Antibody Fv design against PilZ

The target was the pilus assembly protein PilZ from Sphingobium indicum.

Target sequence: MRHPAQFRTSTLKEPVMLVDLSSAGCRIETTGIHLAEGQRVVVRPQGFEGLCATVIWSDYGAAGLAFETPLYQPLVDHLCRLSNIAAEMTEIAA

Starting Fv, numbered sequentially along each chain: VH: EVQLVESGGGLVQPGGSLRLSCAASEFTFSSYYMSWVRQAPGKGLEWVSVIFTGGTALYADSVKGRFTISRDNSKNTLYLQMNSLRAEDTGVYYCARINGNSLDYWGQGTLVTVSS VL: DIQMTQSPSSLSASVGDRVTITCQASQDISKYLNWYQQKPGKAPKLLIFDATKLQTGVPSRFSASGSGTDFTFTISSLQPEDIATYYCHQANVSPETFGQGTRLEIK

Folding the sequences together gives this model.
Amino acid sequence: MRHPAQFRTSTLKEPVMLVDLSSAGCRIETTGIHLAEGQRVVVRPQGFEGLCATVIWSDYGAAGLAFETPLYQPLVDHLCRLSNIAAEMTEIAA
Amino acid sequence: EVQLVESGGGLVQPGGSLRLSCAASEFTFSSYYMSWVRQAPGKGLEWVSVIFTGGTALYADSVKGRFTISRDNSKNTLYLQMNSLRAEDTGVYYCARINGNSLDYWGQGTLVTVSS
Amino acid sequence: DIQMTQSPSSLSASVGDRVTITCQASQDISKYLNWYQQKPGKAPKLLIFDATKLQTGVPSRFSASGSGTDFTFTISSLQPEDIATYYCHQANVSPETFGQGTRLEIK
């Protein structure tokens, strides 16, 4: 899955790519943001609301996040389907 | 105790419109996803729509393009705008609160009858 | 879309009987299945969530088990107030879907 998102901390707001999603957490791809393990963050998938999460691991260019509350499962399904449609349209246009 | 009270049902001709309301109380409405579920007379339950806290909505195929779910968090009210009504839309419409992955509280329902 | 099939469609039992209702999903829905009770003329009431968990305030004679595609709902000792229609409900994917219902009557 690849879905555009907005990432926020107390000090920054950046576009990121949401690349894995489950009810328990997600993985984001960034342009080199450094994040501390345990840091509280917000991820807002494009077309949806902000999701509160905690950084589980971080590397320059990627981070693994855990949601503070498990997501509603039909929402996870919906976002995954939107990402598949967006990826298909991008491949066709290229 | 959580309370959900639907209103706005009634008799309408095919092709007509109705707007249902669901007044919510005794919980922080703005923090919960909300759903509409309907039941045709003598039949089972059918999921109609869900609205998330930010206003994103999903619909059953049978109502997509005709029904619009909305919410006003300042008024603690959920709405269902029903346009281009058909006879098969006849039934009792329940609003329900989503908690986790279930519908933990339901209103009493409001009857919609679509008949010539 | 995920089809939910309940068995039986109706059933008659005596007070004190053990009652079992099954629900089968057309696809794997993990544990995202709920059970509701609807008494005549009333709104549905949540009894069981996440396949096995008893909602607060629901009597302990109600229980459920299963995961994946096959789910079971049980009333260990049927009471007169349990006359109702029971529905299973999958909340794994949209559109969410209900079983056709099981009508329970007392002999």

All structures and binding outcomes here are predictions, with no measurements behind them.

The first variant put phenylalanine in place of H:Tyr33 and proline in place of H:Thr56, which had packed against Tyr72 and Phe48 respectively (H: and L: mark the binder's heavy and light chains; target residues have no prefix). Predicted affinity was lower, and no reliable pose emerged. Losing the hydroxyl or constraining the CDR-H2 backbone could have been responsible.

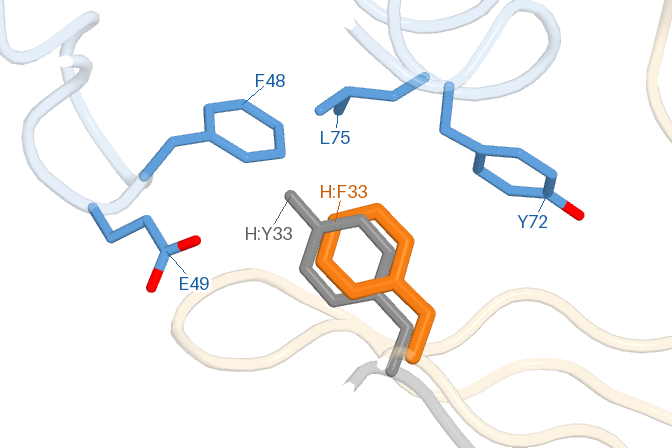
Phenylalanine in place of H:Tyr33 near Phe48, Glu49, Tyr72 and Leu75, with the old side chain gray, the new one orange and target residues blue. These views use one predicted model apiece and draw its polar contacts as dashes; some don't hold up in repeat predictions, and the text doesn't count them.

Next came tryptophan in place of H:Tyr33, beside Tyr72, and methionine in place of H:Phe52, which lay against Phe48, Tyr72 and Leu75. Computed binding was about the same, so the starting design remained the current lead. Tryptophan covered Leu71, Tyr72 and Leu75, while methionine exchanged Tyr72 for Glu49. The larger ring may have made up for the lost one.

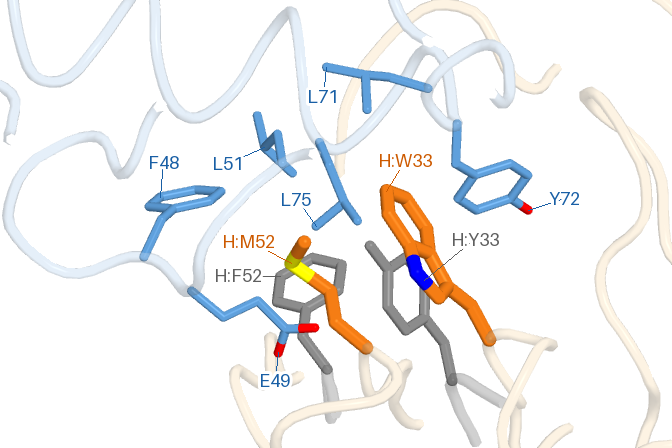
Tryptophan in place of H:Tyr33 and methionine in place of H:Phe52, with Phe48, Glu49, Leu71, Tyr72 and Leu75.

In CDR-L1, phenylalanine was tried in place of L:Tyr32, which both packed against Gln73 and hydrogen-bonded to it. The ranking hardly moved, and the change was not kept. The ring still met Gln73, suggesting that the hydrogen bond was dispensable in this setting.

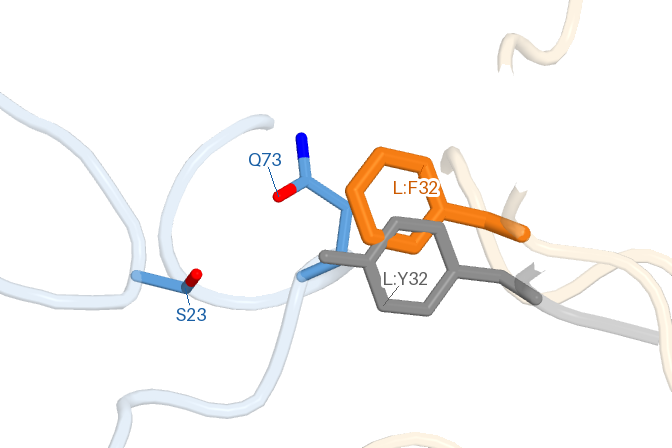
Phenylalanine in place of L:Tyr32, near Ser23 and Gln73.

Phenylalanine in place of H:Leu58, which rested on His78 in the target's helix, left predicted affinity similar and was not adopted. The ring reached Leu75 as well as His78, but the wider contact brought no evident benefit.

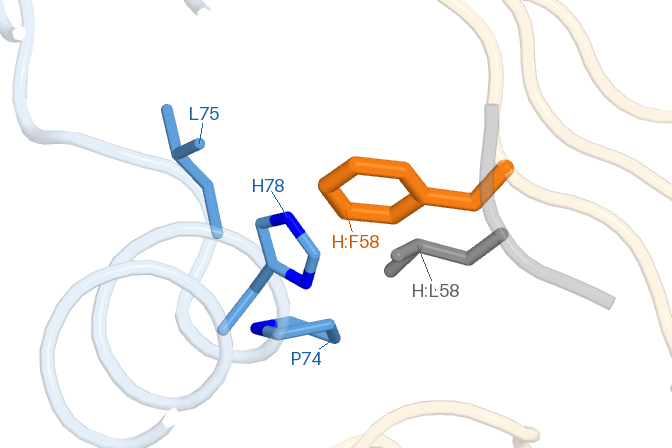
Phenylalanine in place of H:Leu58, near Pro74, Leu75 and His78.

Another variant combined aspartate in place of H:Thr53, a hydrogen-bond partner of Glu49, with isoleucine in place of L:Val93, which touched Asp77. It ranked lower and could not be placed on the target with confidence. Repulsion between aspartate and Glu49 is a plausible cause, though neither change was tested alone.

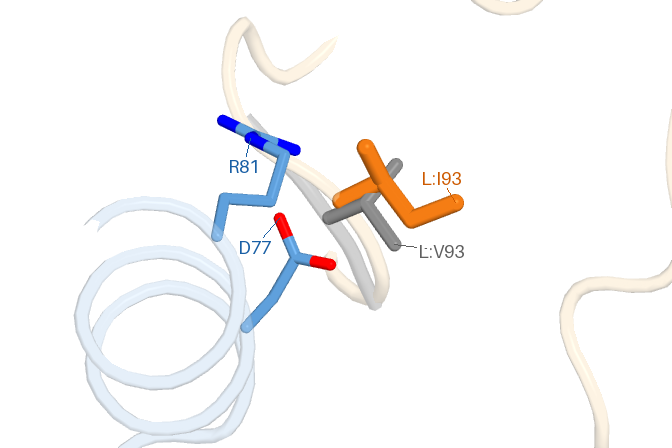
Isoleucine in place of L:Val93, near Asp77 and Arg81.

Leucine in place of H:Phe52 removed the ring that contacted Phe48, Tyr72 and Leu75. Computed binding held steady, and the current lead stood. Leucine packed against Glu49 and Leu75, while H:Val50 came into contact with Tyr72. As with methionine, a sizeable nonaromatic hydrophobe seemed sufficient here.

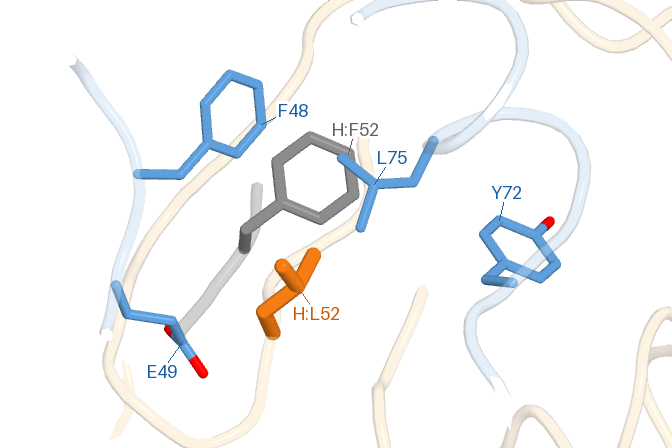
Leucine in place of H:Phe52, with Phe48, Glu49, Tyr72 and Leu75.

In CDR-L3, arginine went in place of L:Val93, next to Asp77, and alanine in place of L:Ser94, whose backbone hydrogen-bonded to Arg81. This variant was predicted to bind better and became the current lead. Arginine formed a salt bridge with Asp77, alanine only grazed Pro74, and H:Val50 met Tyr72. The charge pair may have outweighed the lost hydrogen bond and the like charge of nearby Arg81, but the two changes cannot be credited separately.

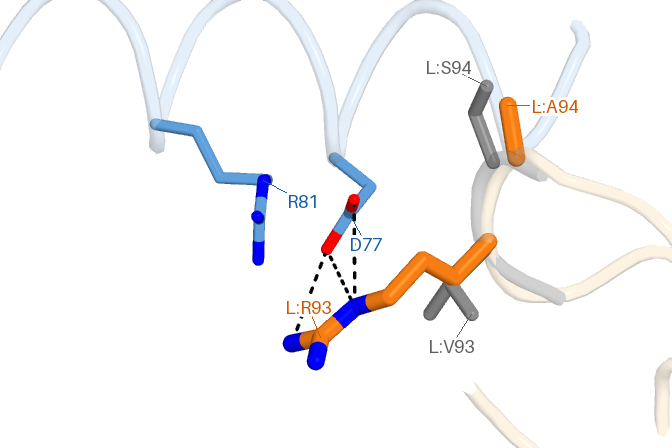
Arginine in place of L:Val93 and alanine in place of L:Ser94, near Asp77 and Arg81.

On that background, alanine was put in place of H:Gly54, whose backbone bonded to Glu49, and glutamine in place of H:Thr56, which touched Phe48. Computed binding went up, and both changes were carried forward. Alanine kept the backbone bond and added packing against Glu49, while glutamine stayed on Phe48. Together they probably fitted this target loop more closely.

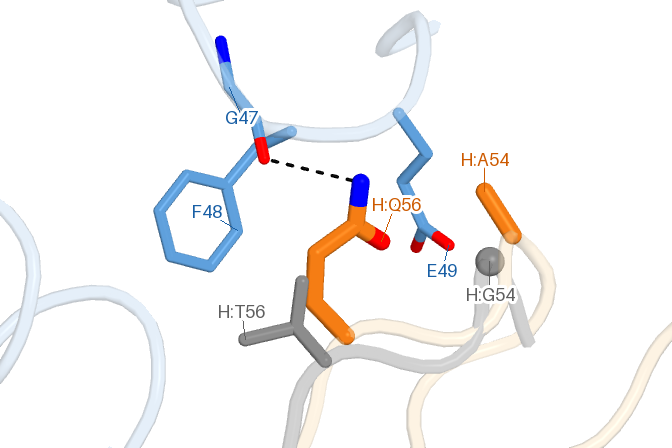
Alanine in place of H:Gly54 and glutamine in place of H:Thr56, with Gly47, Phe48 and Glu49.

In CDR-H3, leucine was tried in place of H:Ile98, which packed against Tyr72. The change was expected to reduce affinity and was dropped. Leucine still reached Tyr72, but L:Glu96 lost its contact with Pro74. Since the two side chains are isomers, shape was probably what mattered.

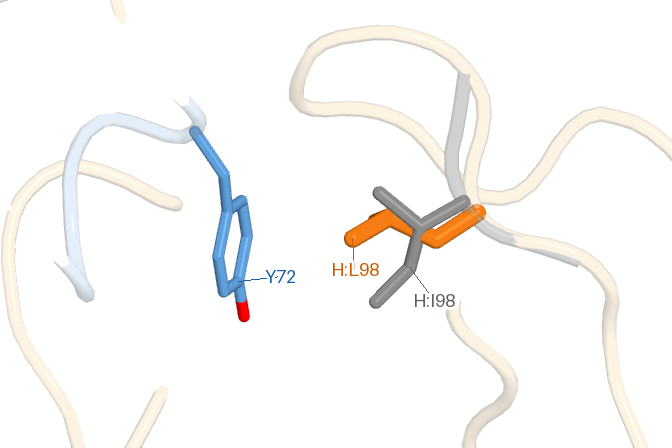
Leucine in place of H:Ile98, beside Tyr72.

The next change was aspartate in place of H:Tyr33, which in the current lead hydrogen-bonded to Glu49 and packed against both Glu49 and Tyr72. Predicted affinity was far lower, with no dependable pose. Aspartate probably failed to replace the ring's packing while also bringing a negative charge close to Glu49.

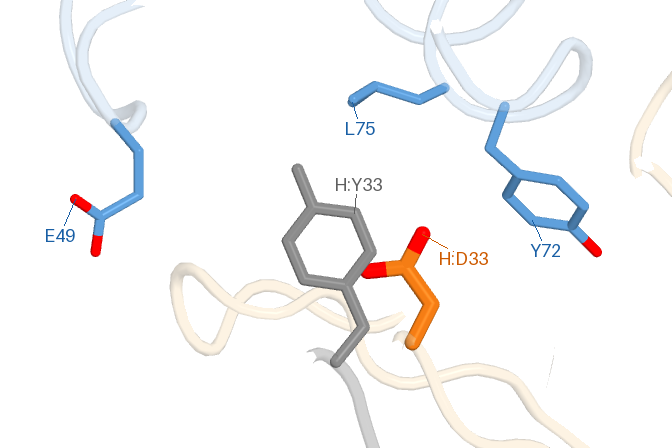
Aspartate in place of H:Tyr33, near Glu49, Tyr72 and Leu75.

Valine in place of H:Ile98, on Tyr72, was paired with proline in place of L:Ala91, which only brushed Gln73 and Pro74. The pair ranked lower. Both new residues kept those contacts, but L:Asn92 lost a hydrogen bond to Gln73. Valine may have filled the space less well, or proline may have shifted CDR-L3.

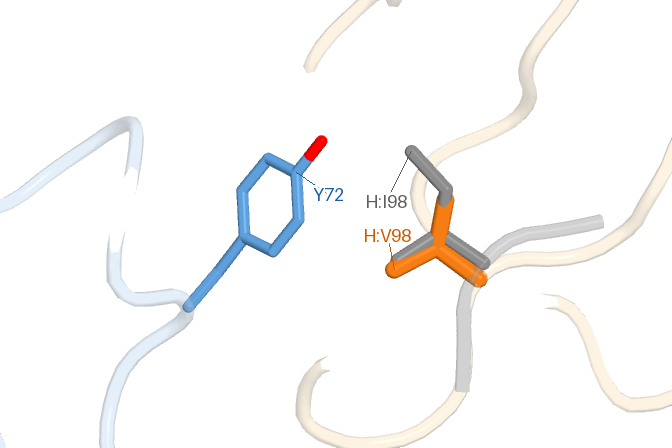
Valine in place of H:Ile98, beside Tyr72.

A further variant had proline in place of H:Phe52, which lay against Phe48, Tyr72 and Leu75, and serine in place of L:Tyr32, a partner of Gln73. Computed binding went down sharply. Proline made only glancing contact with Glu49, as did serine with Gln73. H:Ala54, H:Gln56 and L:Asn92 also lost contacts, so removing both rings probably loosened the interface on both chains.

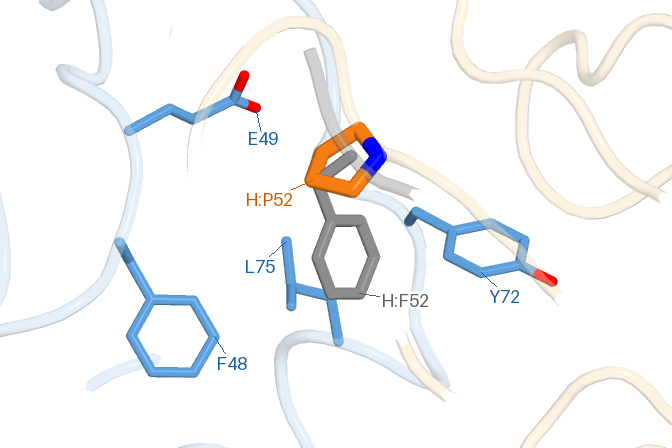
Proline in place of H:Phe52, with Phe48, Glu49, Tyr72 and Leu75.

Phenylalanine in place of L:Tyr32, which still packed against and hydrogen-bonded to Gln73, was then tried on the current lead. This time the variant was predicted to bind worse. As before, the packing survived and the hydrogen bond did not. The hydroxyl's value apparently depended on the rest of the design, for reasons the contacts do not reveal.

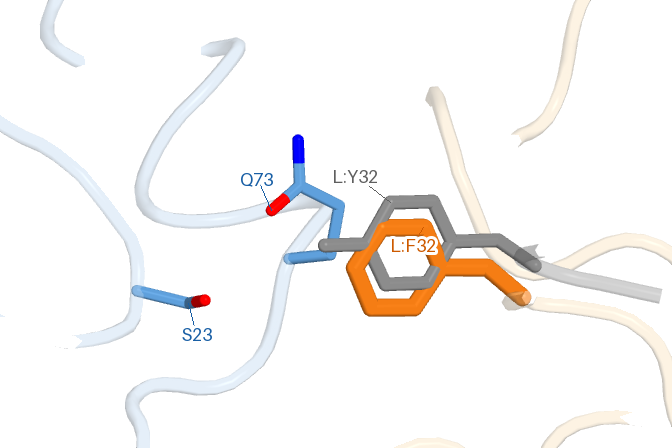
Phenylalanine in place of L:Tyr32, with Ser23 and Gln73.

Leucine was put in place of H:Thr53, which hydrogen-bonded to Glu49 through both backbone and side chain. Predicted affinity was higher, making this the current lead. Leucine kept the backbone bond and packed against Glu49, while H:Ala54 shifted its packing from Glu49 to Phe48. Nonpolar contact, perhaps along the glutamate's methylene groups, seemed worth more than the hydroxyl's bond.

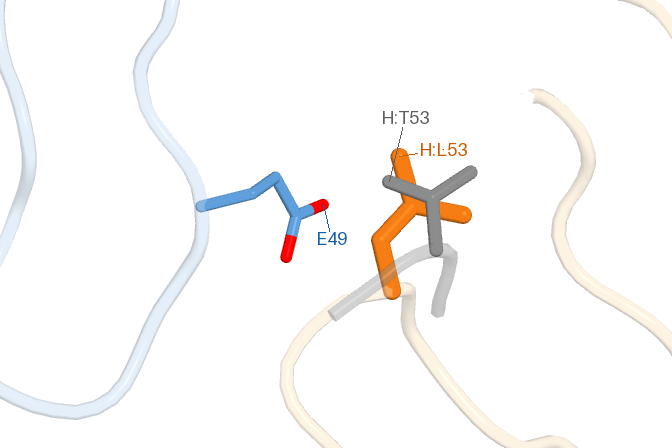
Leucine in place of H:Thr53, beside Glu49.

Isoleucine in place of H:Leu58, on His78, came with leucine in place of L:Asn92, then only lightly touching Gln73, Pro74 and Asp77. The variant ranked about level with the current lead and was set aside. Isoleucine stayed on His78 and leucine packed against Gln73, but L:Arg93 no longer packed against Arg81. Small gains and losses may have cancelled.

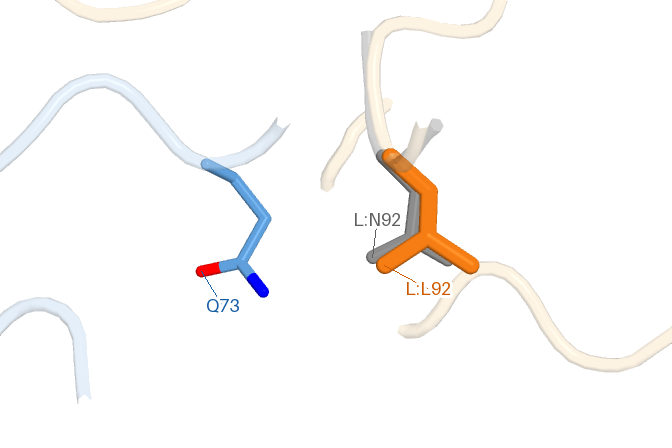
Leucine in place of L:Asn92, beside Gln73.

Leucine in place of the lightly engaged L:Asn92 was also combined with glycine in place of H:Leu53, which packed against Glu49. This variant was predicted to bind much worse. Glycine retained only the backbone bond, and new contacts from H:Ala54 to Glu49 and from H:Gln56 to the Gly47 backbone did not compensate. Because the light-chain change had been tolerated in the previous pairing, the likelier cause was glycine's lost packing and added flexibility.

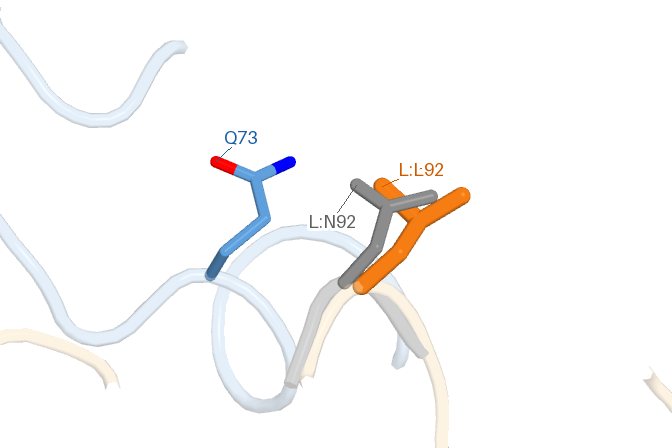
Leucine in place of L:Asn92, near Gln73, in the variant with glycine in place of H:Leu53.

The best design overall carried H:Leu53, H:Ala54, H:Gln56, L:Arg93 and L:Ala94. It ranked far higher than the starting Fv, and its interface was predicted with confidence.

Final sequence: VH: EVQLVESGGGLVQPGGSLRLSCAASEFTFSSYYMSWVRQAPGKGLEWVSVIFLAGQALYADSVKGRFTISRDNSKNTLYLQMNSLRAEDTGVYYCARINGNSLDYWGQGTLVTVSS VL: DIQMTQSPSSLSASVGDRVTITCQASQDISKYLNWYQQKPGKAPKLLIFDATKLQTGVPSRFSASGSGTDFTFTISSLQPEDIATYYCHQANRAPETFGQGTRLEIK

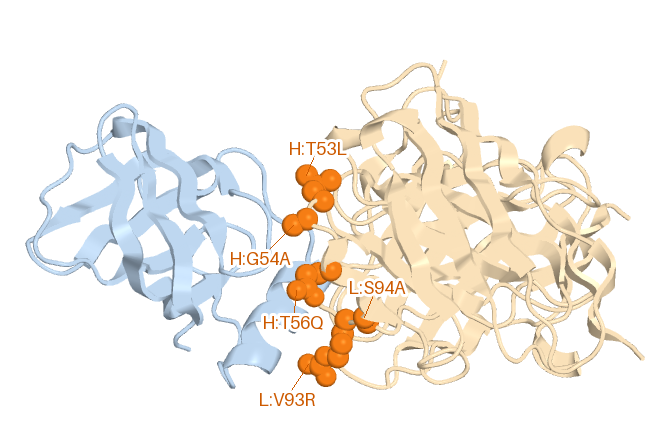
The whole final complex, with the target pale blue, the binder pale orange and side chains that differ from the start as orange spheres.

The predictions favored hydrophobic cover over Phe48, Tyr72 and Leu75, with tyrosine at H:33, a sizeable nonpolar side chain at H:52 and isoleucine at H:98. Along the Phe48 and Glu49 loop, they favored backbone hydrogen bonds backed by packing, from leucine at H:53 and the pairing of H:Ala54 with H:Gln56. On the helix, they favored tyrosine at L:32 for Gln73 and arginine at L:93 facing Asp77, the latter tested only with L:Ala94. Leucine, isoleucine and phenylalanine all appeared acceptable at H:58, against His78. H:Asn101 and L:Glu96, which hydrogen-bonded to the Gln73 backbone and to Tyr72, were never varied. The predictions argued against acidic residues near Glu49 and against cutting H:33, H:52, H:53 or L:32 down to a small residue. Every variant with a new proline also ranked lower, though each carried a second change.